# Designing an antibody against a Bacillota HMA domain

The target is an HMA domain-containing protein from Bacillota.

Target sequence: MRQMIMLRNLNCPNCAAKLERAAQKLPGMRTARVAFGAGALNVEYDEGRLSEQAIRELVRQFGLEVAAILPGPSS

Starting Fv, with heavy chain (HC) and light chain (LC) each numbered sequentially: VH: QVQLVQSGAEVKKPGASVKVSCRASGYTFTIYSIHWVRQAPGQGLEWMGWSIPLVDTTNYTQKFQGRVTLTTDTSINTAYMELSRLRPDDTAVYYCARLTRGPSGKTFFDPWGQGTLVTVSS VL: QSVLTQPPSASGSPGQSVTISCTGTSNIFGDGYTVSWYQHHPGKAPKLMIYEDSNRPSGVPDRFSGSKSGNTASLTVSGLQAEDEADYYCNSRANKLNWVFGGGTKLTVL

Predicted structure:
Amino acid sequence: MRQMIMLRNLNCPNCAAKLERAAQKLPGMRTARVAFGAGALNVEYDEGRLSEQAIRELVRQFGLEVAAILPGPSS
Amino acid sequence: QVQLVQSGAEVKKPGASVKVSCRASGYTFTIYSIHWVRQAPGQGLEWMGWSIPLVDTTNYTQKFQGRVTLTTDTSINTAYMELSRLRPDDTAVYYCARLTRGPSGKTFFDPWGQGTLVTVSS
Amino acid sequence: QSVLTQPPSASGSPGQSVTISCTGTSNIFGDGYTVSWYQHHPGKAPKLMIYEDSNRPSGVPDRFSGSKSGNTASLTVSGLQAEDEADYYCNSRANKLNWVFGGGTKLTVL
């Protein structure tokens, strides 16, 4: 699964870095990167091991809200 | 039912360490943070920090930096708070609480553990 | 000093209404953060009374109500009963990573 997760109020670089490191540790996450300027969390994960809800709850822990989930960028 | 059950009361001497456990049941332990809150005699509730079990990520207030260690063991759905270099003014009831959310996505603490009295005296 | 300021005490007679305030020292609520209220009887765990400024959990009587305006939140207890005598704490996220409680209000039922 590849997704671009658009985030509301991503205005704290330290919080963005902490979220990125935490997301990379999620079991089943293959890649996770926060694009701070775009306000997005870009993920590729094994949907048999990691649910979208787990990612949403992690985002909420960091005081952020998911604005939209889009297909991930083509590589 | 969603429940947090804490370890029993402890009596410690100054300079020692204490490790309080918080065992969770009735929900998906791994994806919700566990927060630690204490209350010293005659004082209000004081927020200490949190841990996220799934990703072993933690955060603490500056007051406890260097003395508190928050850990989790996801194999037994248990969170731990360890406080080192104890002082008499660390005497308090220590609570764990789950951070959850309402329909609007905003967060609050529910449930709470029953509390663990830690007494630090000579 | 707590970022959230509560009066240290409040009182009322049975059947009366009492309002407990919770005021931020900055525009803490302007970031869309919501207030929760917790009732704490000595020897028991704190109990959630209000979440998301004004919502009651299942099992909390409708005589407990919450509101927020500007940088001040309020808990109102109407029809006071003896069991309402407790400490009451407001709580909010202080920033993306931290939470804070008010100093607490001891409610006495006369």

All structures and binding changes here are computed, not measured in the lab.

## HC CDR-H2 and LC CDR-L3

How does pairing HC T57I with LC K96N change affinity for the target?

Prediction: It probably raises it greatly, and this variant becomes the running best. HC Thr57 only grazes target Lys18, Ala22 and Lys25, whereas isoleucine packs against all three and Arg21, plausibly using the greasy stems of the basic side chains. LC Asn96 keeps lysine's contacts with the target's Asn9 backbone and Cys15, shifts its Asn11 hydrogen bond to the backbone, and loses Leu64. Neither mutation can claim the gain alone.

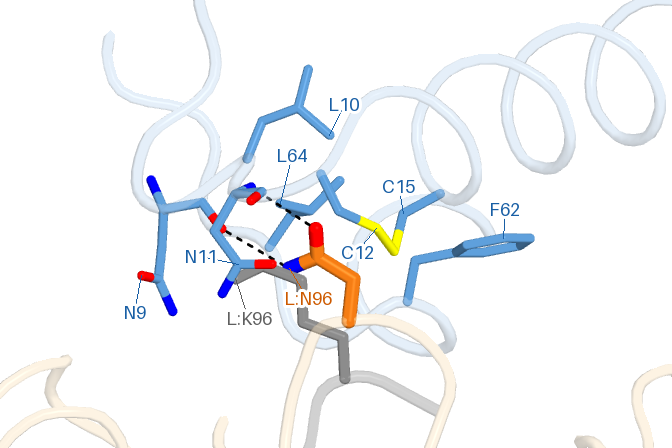
LC K96N near target Asn9, Asn11, Cys15 and Leu64, with the old side chain gray, the new one orange and target residues blue. Each close-up shows one of several predicted models, with close polar atoms joined by dashes; only those that persist from model to model count as bonds in the text.

## HC CDR-H1 and LC CDR-L3

Is HC S33V together with LC L97R a gain, a loss or a wash?

Prediction: A large loss, with no reliable placement on the target. HC Ser33 hydrogen-bonds to target Gln61 through both backbone and side chain, and valine lacks its hydroxyl. LC Leu97 nestles against target Cys15, Lys18 and Phe62, where arginine would bring one positive charge beside another. Either could be responsible.

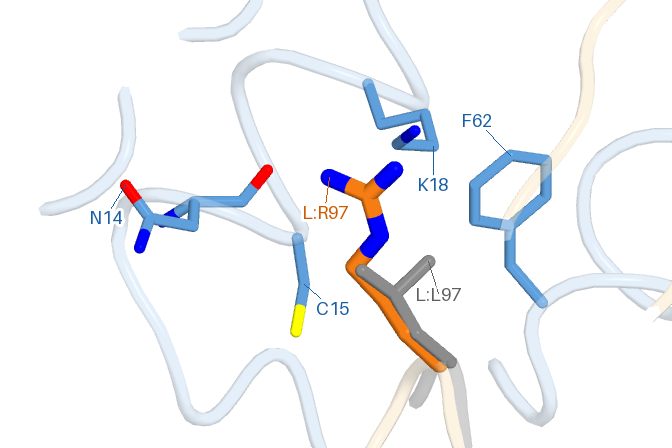
LC L97R, laid onto the earlier design's pose, with target Asn14, Cys15, Lys18 and Phe62.

## HC CDR-H2

Does the HC N59S variant gain or lose affinity compared with the running best?

Prediction: It loses affinity. Both asparagine and serine merely brush target Lys18. Nearby, HC Trp50 loses its packing on that lysine, while HC Ile52 picks up target Phe62. Serine may be too short to be useful here, but the contacts give no clear explanation.

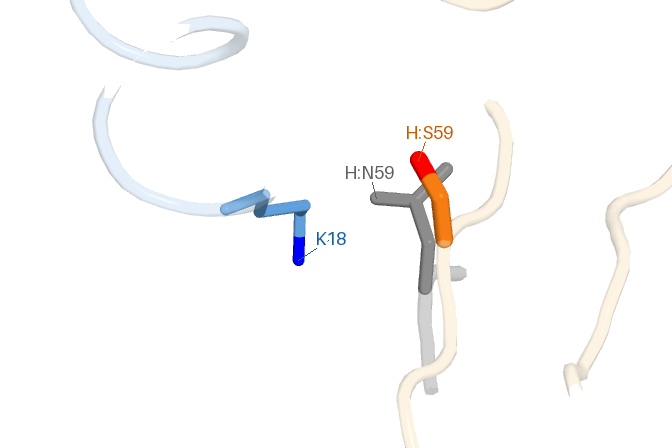
HC N59S beside target Lys18.

Does HC L54N raise binding?

Prediction: It doesn't; it lowers it sharply. Leucine rests against target Leu26 and Pro27, whereas asparagine only skims them and Lys25. A polar amide is presumably a poor partner for this nonpolar patch. LC Tyr33 also loses a hydrogen bond to target Asn11.

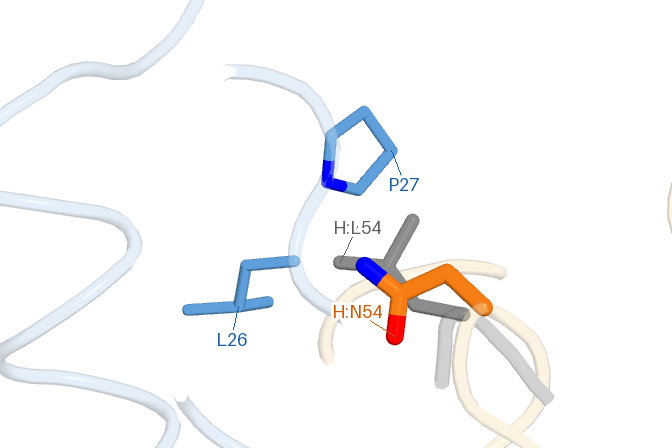
HC L54N with target Leu26 and Pro27.

How does HC I57F change affinity?

Prediction: It probably lowers it. Isoleucine lies along the target helix, touching Lys18, Arg21, Ala22 and Lys25. Phenylalanine keeps only Lys18 and reaches Phe62 instead, while HC Trp50 loses both of those residues. The ring seems to fit this stretch less well than a smaller, branched side chain.

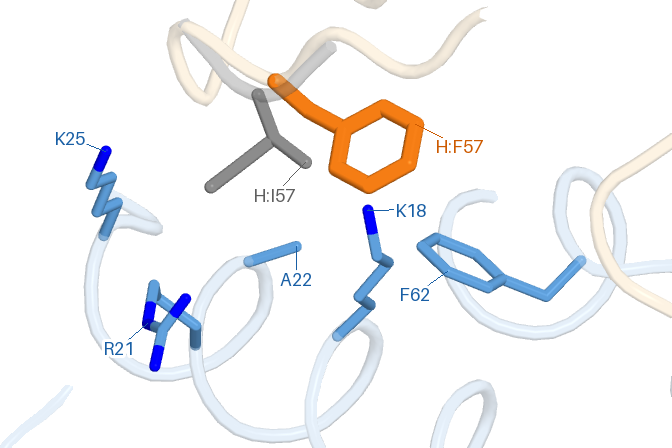
HC I57F among target Lys18, Arg21, Ala22, Lys25 and Phe62.

## LC CDR-L1

What about LC D31H: gain, loss or wash?

Prediction: A wash, so the aspartate stays. LC Asp31 bonds to target Asn9 through its own backbone, which histidine does too. The ring adds packing and a hydrogen bond with target Asn11, yet extra contacts need not bring extra affinity.

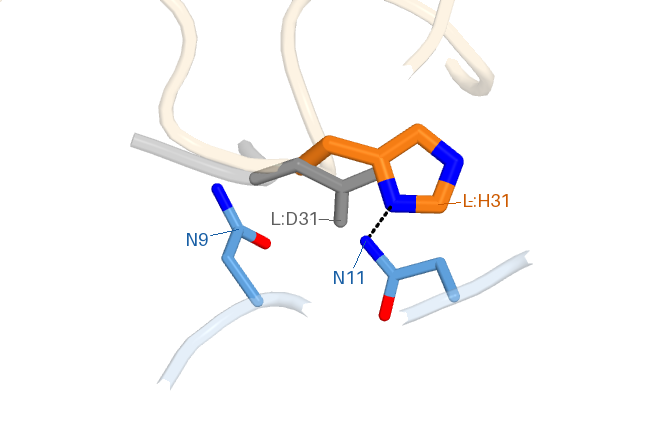
LC D31H with target Asn9 and Asn11.

Does the LC D31Q variant gain or lose affinity against the running best?

Prediction: Neither; affinity is about the same, and again the aspartate stays. Glutamine preserves the backbone bond to target Asn9 and adds a hydrogen bond to Asn11. Three different side chains fare alike, suggesting that the backbone does the useful work here.

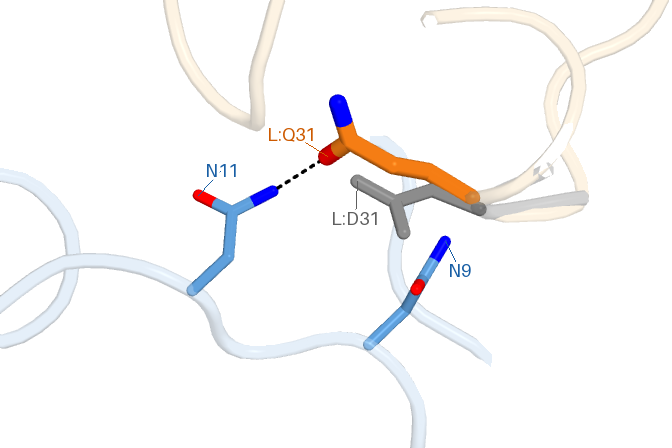
LC D31Q with target Asn9 and Asn11.

## HC CDR-H2 and LC CDR-L1

Does combining HC I52T with LC D31G raise binding?

Prediction: It doesn't; binding falls steeply. HC Ile52 lightly touches target Leu58, Gln61 and Phe62. Threonine packs on the last two, but HC Ser33's hydrogen bonds to Gln61 are rearranged. LC Gly31 loses the backbone bond to target Asn9. A more polar residue beside Phe62 or a floppier LC loop could each be costly, and this variant cannot separate them.

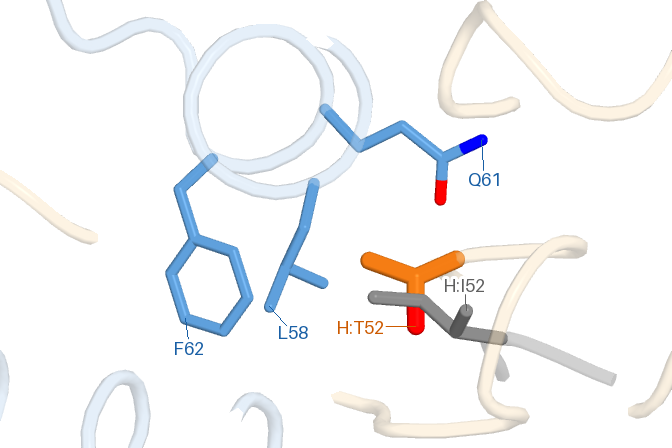
HC I52T with target Leu58, Gln61 and Phe62.

## LC CDR-L3 and CDR-L1

How does LC R93V change affinity?

Prediction: It probably lowers it. Arginine hydrogen-bonds to the backbone of target Arg60 and Gln61 and lies against Gly63. Backbone carbonyls at a helix's end are natural partners for its positive tip. Valine is short, has no side-chain donor and scarcely reaches Gly63, which likely explains the loss.

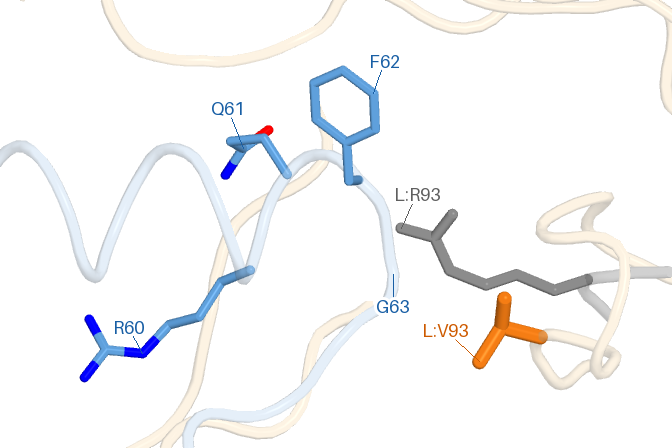
LC R93V with target Arg60, Gln61, Phe62 and Gly63.

Is LC Y33Q a gain, a loss or a wash?

Prediction: A large loss. Tyrosine hydrogen-bonds to target Asn11, while glutamine holds no lasting contact with the target. HC Leu99 also loses its backbone bond to target Gln61, and HC Trp50 its packing on Lys18. The rigid ring may both supply reach and brace the neighboring loops.

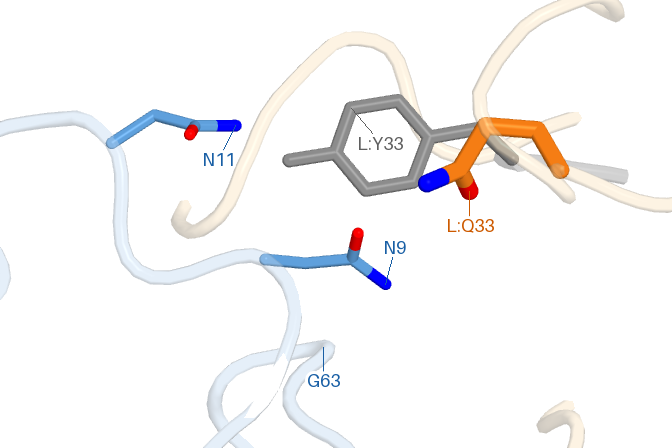
LC Y33Q with target Asn9, Asn11 and Gly63.

Does the LC L97D variant gain or lose affinity compared with the running best?

Prediction: It loses a great deal, and no dependable bound structure emerges. Aspartate might seem a partner for target Lys18, but the leucine it replaces also covers Cys15 and Phe62. Burying a charge there is probably expensive. That fits the earlier arginine variant too, although it carried a second mutation.

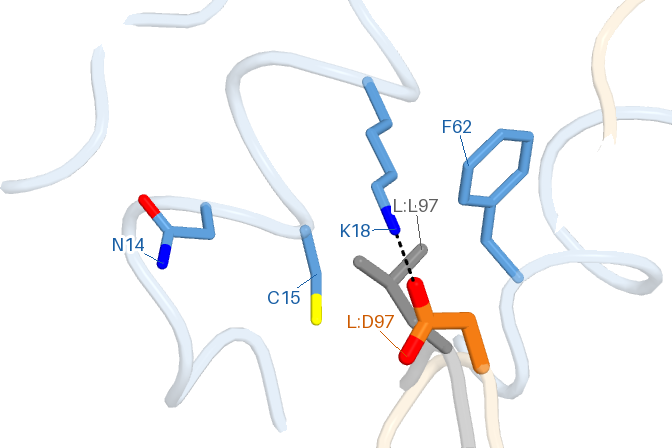
LC L97D with target Asn14, Cys15, Lys18 and Phe62.

## HC CDR-H3

Does HC R101S raise binding?

Prediction: It does, and this variant becomes the running best. Arginine forms a salt bridge with target Glu57 but also presses against the like-charged Arg60. Serine keeps a hydrogen bond to Glu57 without that repulsion, which may outweigh the lost salt bridge. Among other shifts, HC Thr107 now packs on target Arg60, and HC Asn59 hydrogen-bonds to target Lys18.

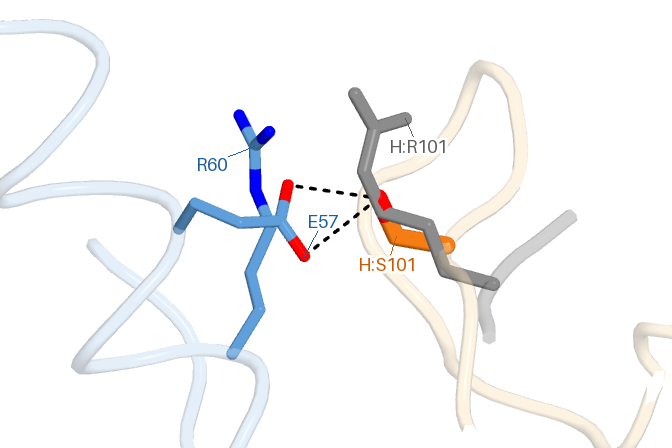
HC R101S with target Glu57 and Arg60.

How does HC L99N change affinity?

Prediction: It probably leaves it unchanged, so the leucine stays. Both residues bond to target Gln61 through their backbone. Leucine also packs against it, whereas asparagine offers another hydrogen bond, apparently an even trade.

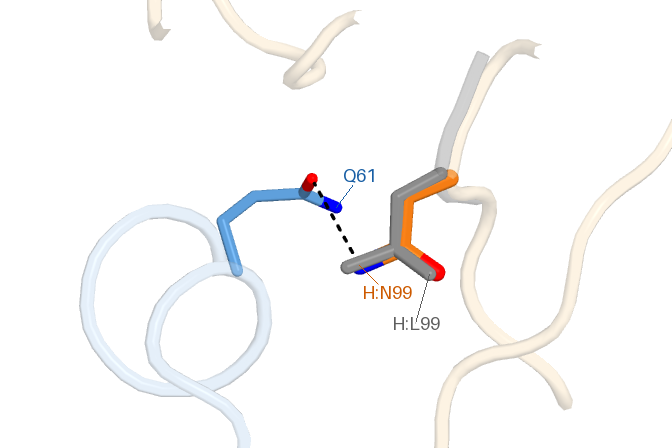
HC L99N beside target Gln61.

## HC CDR-H2 and its neighbors

And HC T58D: gain, loss or wash?

Prediction: A wash, and the threonine stays. Either residue hydrogen-bonds to target Lys18 through its backbone. Aspartate forms no salt bridge, so its charge seems to go unused.

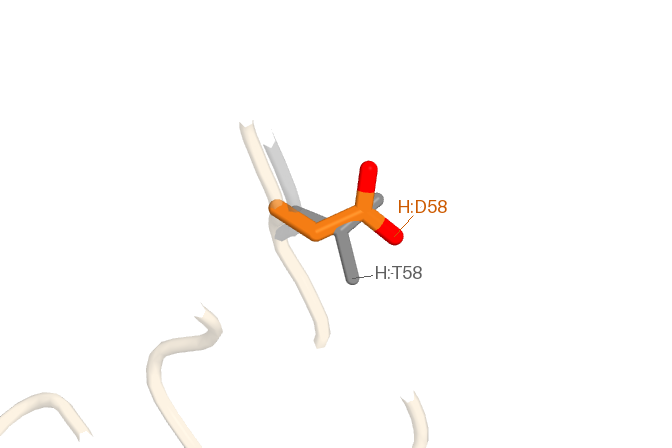
HC T58D, with no target residue near enough to be drawn.

Does the HC N59E variant gain or lose affinity compared with the running best?

Prediction: It gains affinity and becomes the running best. Asparagine's hydrogen bond to target Lys18 gives way to a salt bridge. Glutamate appears to have both the reach and the charge for this lysine, consistent with the shorter, neutral serine faring worse earlier. Nearby packing also shifts, with HC Leu54 gaining target Ala22 and Lys25 and releasing Pro27.

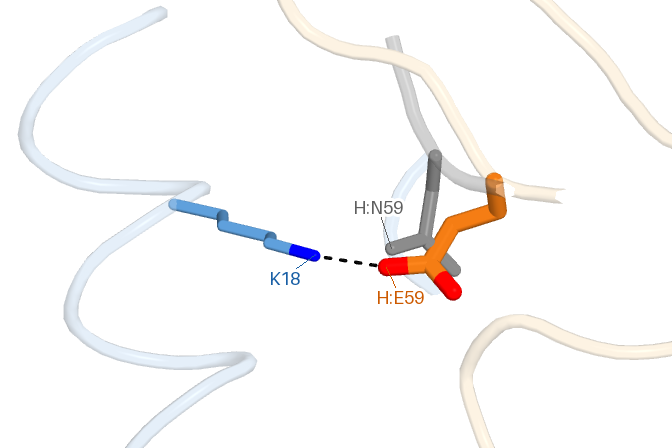
HC N59E beside target Lys18.

## The whole interface

The best design overall carries HC T57I, N59E and R101S with LC K96N. It is predicted to bind far better than the starting design, and its modelled interface is confident.

Final sequence: VH: QVQLVQSGAEVKKPGASVKVSCRASGYTFTIYSIHWVRQAPGQGLEWMGWSIPLVDITEYTQKFQGRVTLTTDTSINTAYMELSRLRPDDTAVYYCARLTSGPSGKTFFDPWGQGTLVTVSS VL: QSVLTQPPSASGSPGQSVTISCTGTSNIFGDGYTVSWYQHHPGKAPKLMIYEDSNRPSGVPDRFSGSKSGNTASLTVSGLQAEDEADYYCNSRANNLNWVFGGGTKLTVL

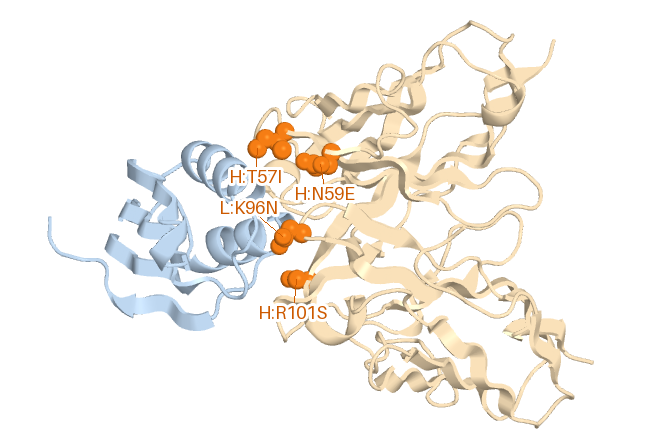
The final complex, with the target pale blue, the binder pale orange and side chains that differ from the start as orange spheres.

So what does this target want from a binder? The predictions favor aliphatic side chains on its nonpolar surfaces: LC Leu97 against target Cys15 and Phe62, HC Leu54 around target Leu26, and HC Ile57 along target Lys18 and Arg21, though that isoleucine arrived together with LC Asn96.

Around this core, they favor well-placed polar groups: HC Glu59 for target Lys18, a small neutral HC Ser101 by target Glu57 and Arg60, and LC Arg93 for the target backbone at Arg60. LC Tyr33 appears worth keeping, although its bond to target Asn11 is not evident in the final model. HC Ser33 and Ile52, both on target Gln61, are prudent to retain but were never changed alone. HC 58, HC 99 and LC 31, which bond through their backbones, tolerate the single mutations tried.

The predictions argue against charge at LC 97, a polar amide at HC 54, a bulky ring at HC 57, shorter side chains at HC 59, LC 33 and LC 93, and a positive charge crowding target Arg60.